The target is the phosphohistidine phosphatase SixA: MRRLMLLRHAKTETDAPSGRDQDRRLDDRGHKDAARMGDWIATHPPFPDTVLVSHAARARQTWDIAWEAMKDRVPPPQVEILPELYGADPAVILDTIRTATAPADPKQLLLVGHNPGMHEVALMLIGGGDPDGAKALGHNLPTAGLAIFDFDVKDWDDVAYRRGKLVLFVSPKLLR

The starting design is a 64-residue minibinder: LIEEFKTKEEAREYFKKLFAEQLEELKRRLRAGENPEVVNQQIKELFAEGREIMREIRQEFERR

Structure prediction before any mutation:
């Protein structure tokens, strides 16, 4: 059994001082939401063993703020910053998941990334599970939204579309 | 070298064990305070190599 957690970065400012999209930072709501999702993760084991984060500022901030809320309660995961997750389409996201076994062999894998690719891959992974969560996810994967899947696999390379059990879909809005 | 394995599972287990041993040694060096900037870079490189090897194993056995 391997657990995949897909987290869309939290809400951002419209622009970055540099003018580059990759440098856009979280807004005030995004800071609060990232912290809220960190707290949620810290109170709902099992915890991530490996975290794969897009190199975009907003994704790194989302993880850093979530981790700040978790660090006193959760063992530190291995964290990788991956440029290929910035604006990644579903195939790139799936490849990143499928190549995650070596060297750490994580049992719980968290990705922090972007729509539309994160939303699309989340929908494509559904093979069963929580019907209310699947319906909500069908409408949107909002900023700081979290989709959790279980796969009955021995290696991340065996993850495939339509094979994930959607365990839970949660977001800051749903937690209010 | 990947071609020498009969099954995908054998190849995955071989490289998984190999890279896990390397990761544990790098973590030991980090705990001992040995050259943390160099060791952290080596850990990053090991993760990238791990992803590439897993991709190569998949490609090899999909050709069969």
């Amino acid at each position: 059994m391997r657990r995949l957690m897909l987290l869309r970065h939290a809400k951002t400012e419209t622009d970055a001082p540099s003018g580059r999209d990759q440098d856009r930072r979280l807004d005030d709501r995004g800071h609060k939401d990232a912290a809220r999702m960190g707290d949620w993760i810290a109170t709902h084991p099992p915890f991530p063993d490996t975290v794969l984060v897009s190199h975009a500022a907003r994704a790194r901030q989302t993880w850093d703020i979530a981790w700040e809320a978790m660090k006193d309660r959760v063992p530190p995961p291995q964290v990788e910053i991956l440029p290929e997750l910035y604006g990644a389409d579903p195939a790139v996201i799936l490849d990143t998941i499928r190549t995650a076994t070596a060297p750490a062999d994580p049992k719980q894998l968290l990705l922090v990334g972007h729509n539309p690719g994160m939303h699309e891959v989340a929908l494509m992974l559904i093979g069963g599970g929580d019907p209310d969560g699947a319906k909500a996810l069908g409408h949107n994967l909002p900023t700081a939204g979290l989709a959790i899947f279980d796969f009955d696999v021995k290696d991340w390379d065996d993850v495939a579309y339509r094979r994930g059990k959607l365990v839970l879909f949660v977001s800051p809005k749903l937690l209010r | 070298l990947i071609e020498e394995f009969k099954t995908k599972e054998e190849a995955r287990e071989y490289f998984k064990k190999l890279f896990a041993e390397q990761l544990e040694e790098l973590k030991r060096r980090l705990r001992a305070g040995e050259n943390p900037e160099v060791v952290n870079q080596q850990i990053k490189e090991l993760f990238a190599e791990g992803r590439e090897i897993m991709r190569e194993i998949r490609q090899e056995f999909e050709r069969r």

The binder lays two helices against the target. The site includes a loop bearing target A102, P103 and A104, the nearby threonines T99 and T101, and a strand carrying Q78 and E80. Target aspartates D95, D105, D155, D157 and D158 add negative charge, and R98 a positive one. Every structure here is computed, and every verdict on binding is a prediction drawn from a modelled interface, not a measurement.

Binder K8 forms a salt bridge with target D157, and binder F19 rests on target A102 and P103. Do the substitutions K8Y and F19V give the target a stronger partner than the starting design? No, a weaker one is predicted. Y8 hydrogen-bonds to D157 and lies against it, while V19 still reaches both loop residues. The lost charge or the smaller hydrophobic side chain could be responsible. The starting design remains the running best.

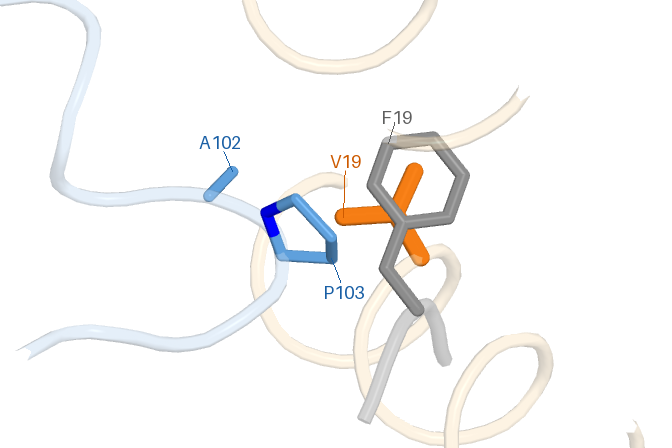
F19V beside target A102 and P103, with the old side chain in gray, the new one in orange and target residues in blue. These views use one predicted model apiece and draw its polar contacts as dashes; the text follows the consensus of the predictions, so the two can differ.

Binder R12 pairs with target D155, D157 and D158, binder K16 with target D105, and binder L46 touches target P103. True or false: with R12K, K16N and L46F, the design binds less tightly than the running best? True, and by a wide predicted margin. No reliable bound arrangement emerges, so there are no new contacts to read and no single substitution to blame.

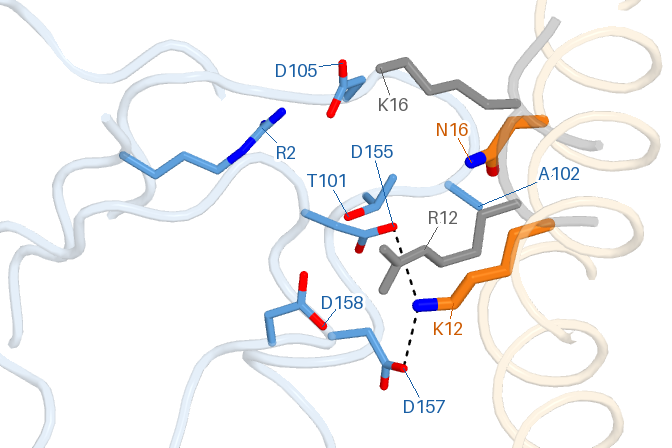
R12K and K16N near target T101, D105, D155, D157 and D158.

On the binder's second helix, L46 meets target P103, F47 spans target Q78, E80, P103 and A104, and M54 covers target T99 and A102. Does the L46V, F47M, M54F variant lose affinity? Yes, a great deal is predicted to go. The binder cannot be placed with confidence, perhaps because so much of its hydrophobic face is reshaped at once.

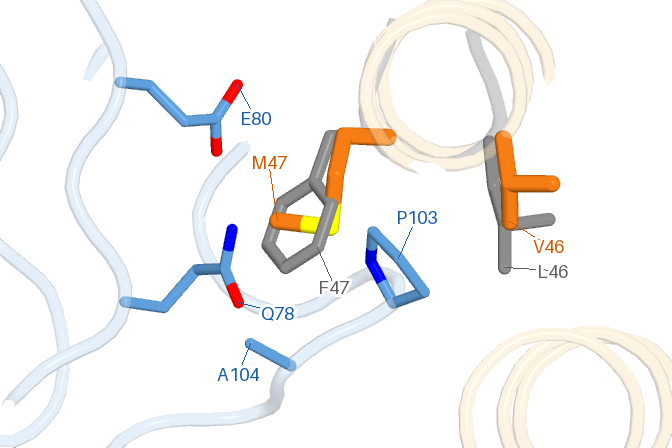
F47M and L46V with target Q78, E80, P103 and A104.

Binder L23 lies against target P103 and A104, while binder R51 pairs with target E80 and leans on T99. Would L23F with R51Y make a stronger partner? No, a far weaker one in the prediction, with no dependable binding position. Tyrosine cannot supply a salt bridge and phenylalanine may crowd the loop, but their effects cannot be separated.

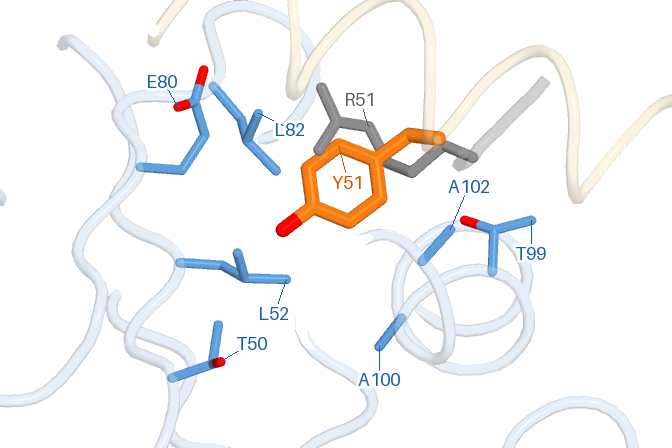
R51Y among target L52, E80, L82, T99 and A102.

Return to binder K8 and its salt bridge with target D157. Is it true that K8R alone binds less tightly than the running best? False; predicted binding is roughly equal. R8 keeps the salt bridge but sits near the like charge of target R98. Either basic residue seems to serve here, and the substitution is not carried forward.

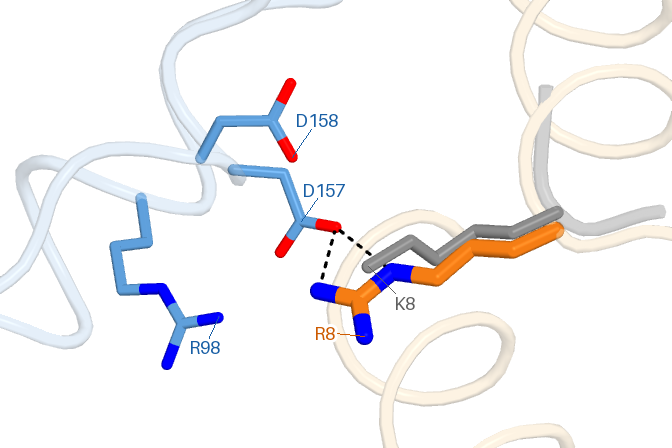
K8R with target R98, D157 and D158.

Binder A20, on the first helix, only grazes target P103. Does A20W lose affinity? Yes, computed affinity falls. Despite its size, tryptophan makes no more than the same glancing contact. The added bulk gains nothing visible, though the contacts do not explain why it hurts.

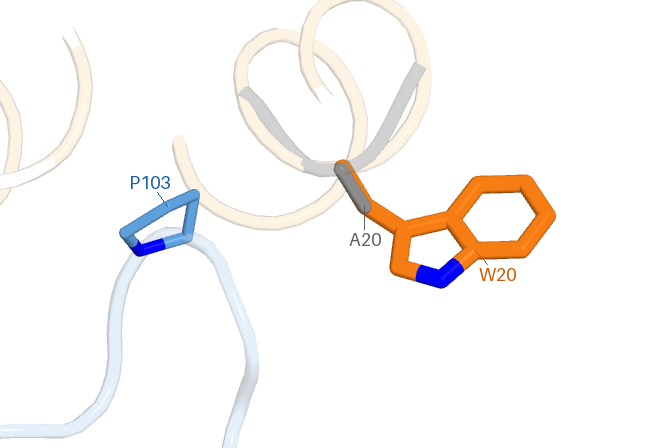
A20W near target P103.

Binder R12 lies against target D155 and forms salt bridges with it, D157 and D158. Does R12Q offer the target a stronger partner? No, the modelled partner is weaker. Q12 merely brushes D155 and D157. A neutral amide can donate hydrogen bonds, but it cannot balance a cluster of carboxylates, which probably accounts for the loss.

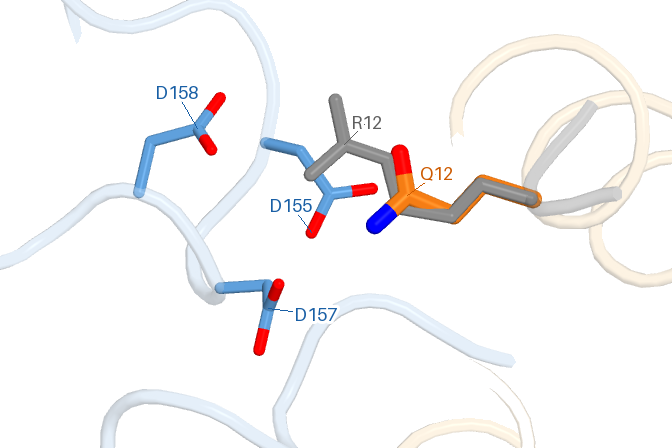
R12Q facing target D155, D157 and D158.

Besides R12 at that cluster and F47 between the target's strand and loop, the binder has R58, which pairs with target D95 and D157 and lies along R98. True or false: the R12N, F47M, R58H variant binds less tightly? True, much less tightly by prediction, and its placement is uncertain. Removing two arginines from an acidic surface is a plausible cause, though the lost aromatic ring may matter too.

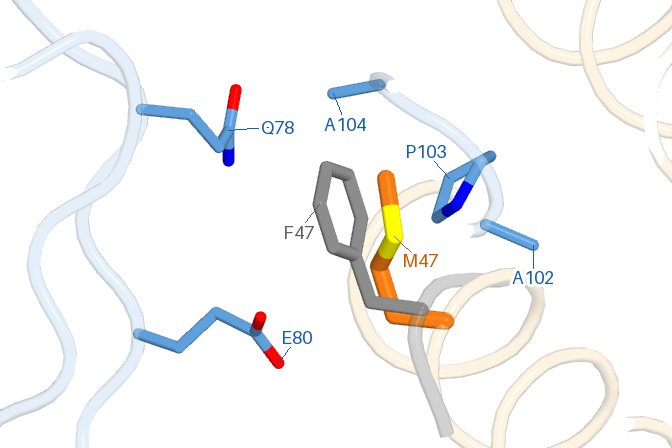
F47M, laid onto the earlier design's pose, with target Q78, E80, P103 and A104.

Binder R55 pairs with target D95 and touches T99, about a helical turn from binder R58 and its bridges to target D95 and D157. Do R55P and R58Q together cost affinity? Yes, the expected loss is large, and no trustworthy complex appears. Both positive charges are gone, and proline, lacking a backbone NH, may also distort the helix.

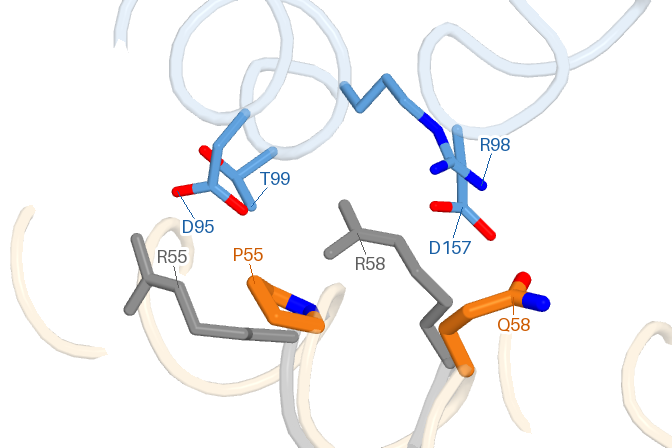
R58Q and R55P, laid onto the earlier design's pose, with target D95, R98, T99 and D157.

Binder L46 rests against target P103. Does L46F, on its own, yield a stronger partner than the running best? No, it is predicted to be weaker. F46 touches the same proline and finds no other partner. Leucine may simply fit better, but the contacts leave the reason open.

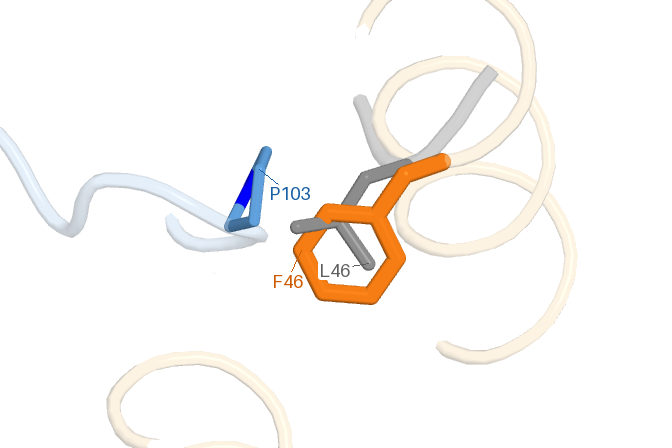
L46F against target P103.

Binder F47 reaches target Q78, E80, P103 and A104, whereas binder E62 has no lasting contact with the target. Is it true that F47V with E62D binds less tightly? True, modelled binding weakens. V47 keeps E80 and P103 but loses Q78 and A104, and D62 stays out of contact. Valine's short reach is the likelier cause, although it is not tested alone.

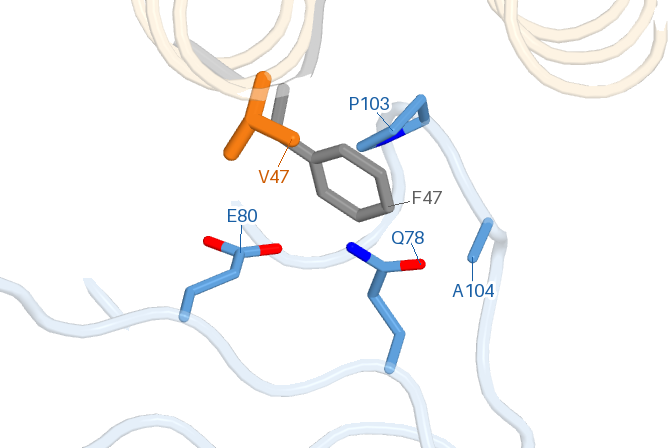
F47V with target Q78, E80, P103 and A104.

Consider again binder R12, paired with target D155, D157 and D158. Does R12K alone lose affinity? Yes, predicted affinity drops even with the charge retained. K12 holds D155 and D157 but misses D158. Together with R12Q, this suggests that the cluster favors arginine's broad, charged guanidinium group, which can engage several carboxylates at once.

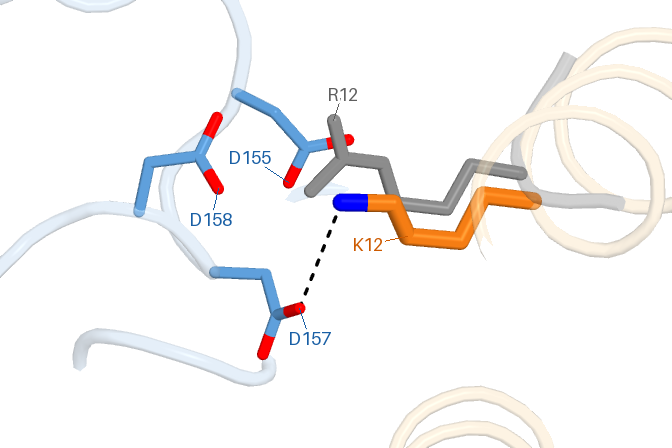
R12K facing target D155, D157 and D158.

The ring of binder F47 sits against target Q78, E80, P103 and A104. Does F47Y give the target a stronger partner? Yes, a stronger one is predicted, and it becomes the running best. Y47 touches the same residues, so the contacts do not explain the gain. Its hydroxyl may suit the polar surroundings of Q78 and E80, but no new hydrogen bond is evident.

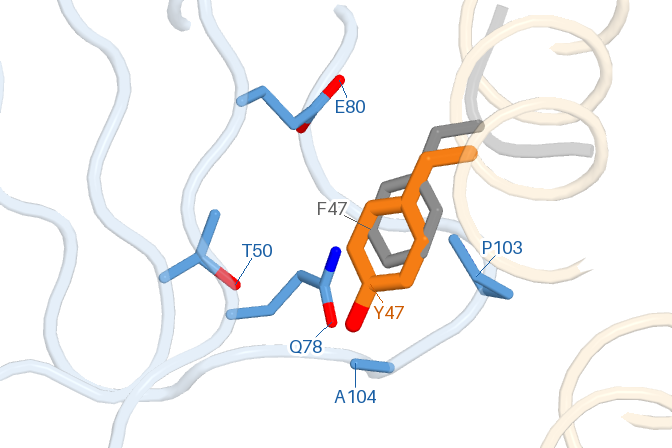
F47Y with target Q78, E80, P103 and A104.

Binder F19 covers target A102 and P103, and binder G50 scarcely reaches A102. True or false: adding F19L and G50S makes the running best bind less tightly? False; it is predicted to bind more tightly, and both substitutions are carried forward. L19 keeps P103 but gives up A102, which S50 now presses against. Binder K16 also gains a salt bridge to target D155, while binder Y47 leaves A104. Serine may fill space that glycine left empty, but the credit belongs to the pair.

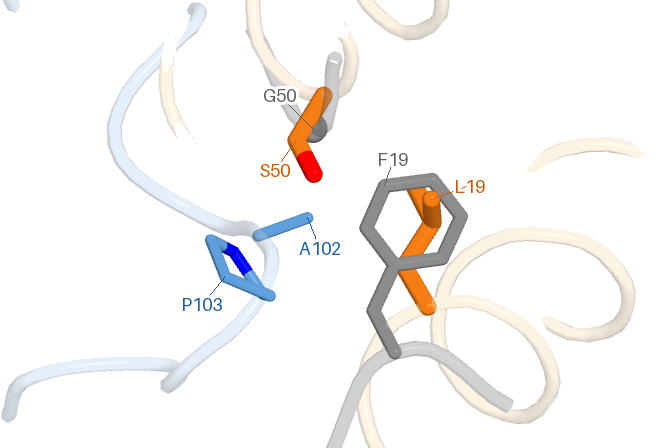
F19L and G50S around target A102 and P103.

In the running best, binder K8 pairs with target D157 close to R98, while binder K27 and E45 make no regular target contact. Does the K8R, K27Q, E45D variant lose affinity? No, it gains computed affinity and becomes the running best. R8 bridges to both D157 and D158, and Q27 and D45 remain out of contact. Binder R58 trades its bridge to target D95 for a hydrogen bond to the backbone of D157. The wider reach of R8 may help, but K8R alone made little difference earlier, so the gain cannot be assigned to it.

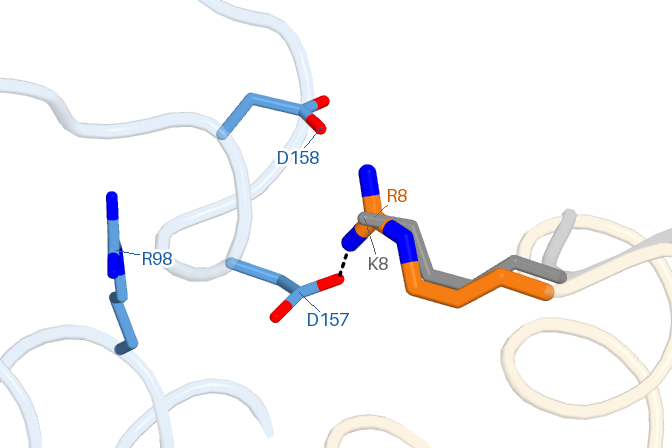
K8R with target R98, D157 and D158.

Binder L19 now rests on target P103. Would L19Y make a stronger partner than the running best? No, the prediction is a weaker one. Y19 still touches P103, and binder S50 gains a hydrogen bond to the backbone of target A102. However, binder R12 loses its bridge to target D158, and binder K16 its hydrogen bond to target T101. The larger side chain may nudge the first helix away from these partners.

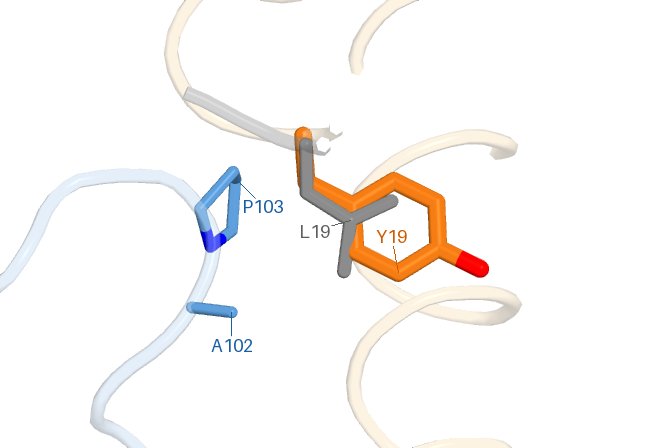
L19Y beside target A102 and P103.

Binder R8 pairs with target D157 and D158, Y47 contacts target Q78, E80 and P103, and S50 sits against target A102 and P103. Is it true that R8H, Y47F and S50G together bind less tightly? True, predicted binding is weaker. H8 offers D157 a hydrogen bond in place of the salt bridges, F47 regains A104, and G50 hardly reaches A102. Binder R51 also loses hydrogen bonds to target T99 and the backbone of T96. Histidine's mostly neutral ring and the two reversions could each contribute.

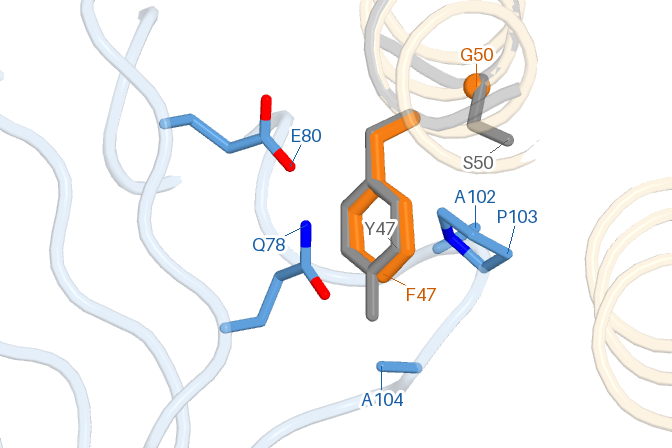
Y47F and S50G with target Q78, E80, A102, P103 and A104.

Binder L23 touches target P103 and A104, while binder Y47 stretches from target Q78 and E80 to P103. Does the L23M, Y47T variant lose affinity? Yes, the modelled loss is large. M23 keeps only P103, T47 keeps only E80, and binder L46 comes away from P103. As with valine at position 47, a short side chain seems unable to span strand and loop, though L23M may share the blame.

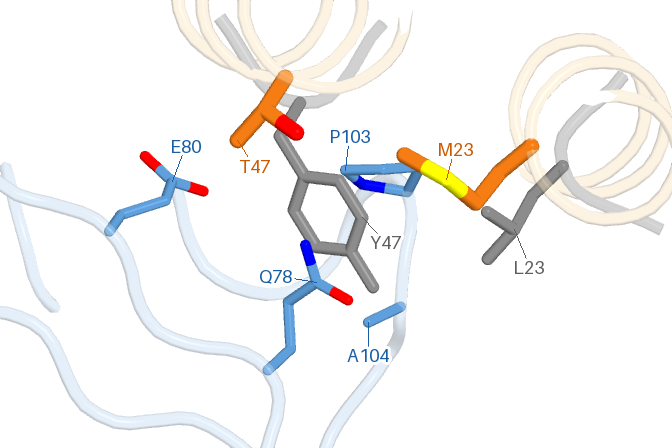
Y47T and L23M with target Q78, E80, P103 and A104.

Binder R58 lies along target R98 despite their like charges, and engages both the side chain and the backbone of target D157. Does R58Q give the target a stronger partner? No, a much weaker one is predicted. Q58 only skims target D95, R98 and T99, and binder R8 and R12 both lose their bridges to target D158. Arginine here probably steadies the whole charged network, which would outweigh any repulsion from R98.

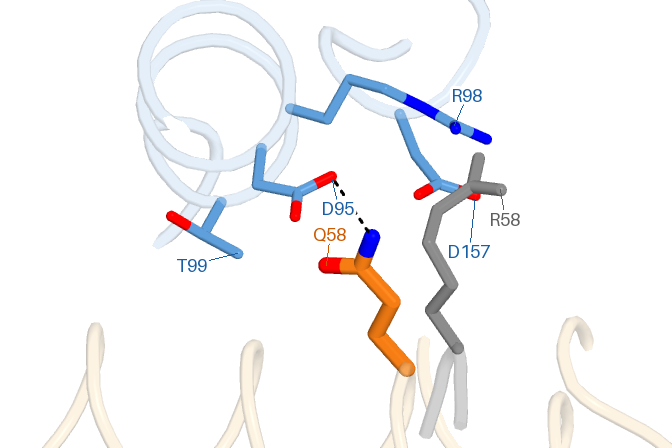
R58Q with target D95, R98, T99 and D157.

The best design overall carries K8R, F19L, K27Q, E45D, F47Y and G50S, and is predicted to bind far more strongly than the start, with a confidently modelled interface: LIEEFKTREEAREYFKKLLAEQLEELQRRLRAGENPEVVNQQIKDLYAESREIMREIRQEFERR

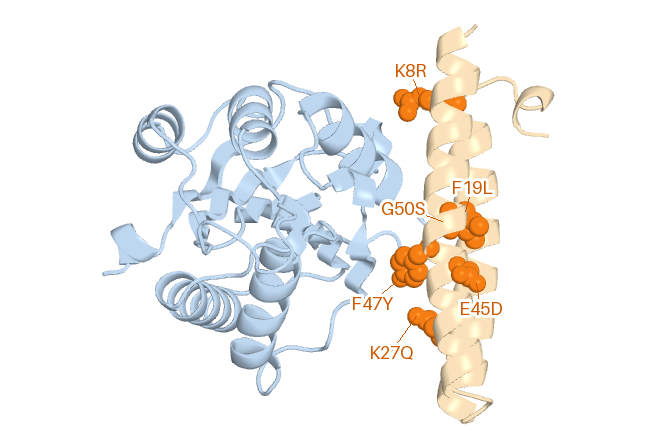
The whole final complex, with the target in pale blue, the binder in pale orange and side chains that differ from the start as orange spheres.

What, then, does this target want? The predictions favor positive charge facing its aspartates D155, D157 and D158. Arginine at binder positions 12 and 58 has the clearest support, while position 8 accepts lysine or arginine. The best design also keeps K16, R51 and R55 opposite target D105, E80 and D95, respectively, though these are only ever replaced alongside other changes.

Around target A102 to A104, the predictions favor a close fit: leucines at binder positions 19, 23 and 46, a serine at 50 and the retained methionine at 54, with L19 and S50 improving the design as a pair. Position 47 does best with an aromatic ring reaching from target Q78 and E80 to P103, and tyrosine is preferred to phenylalanine. The changes to avoid, by these predictions, are removing charge opposite the aspartates, swapping R12 even for lysine, shortening residue 47, and adding bulk such as Y19, W20 or F46 beside target P103.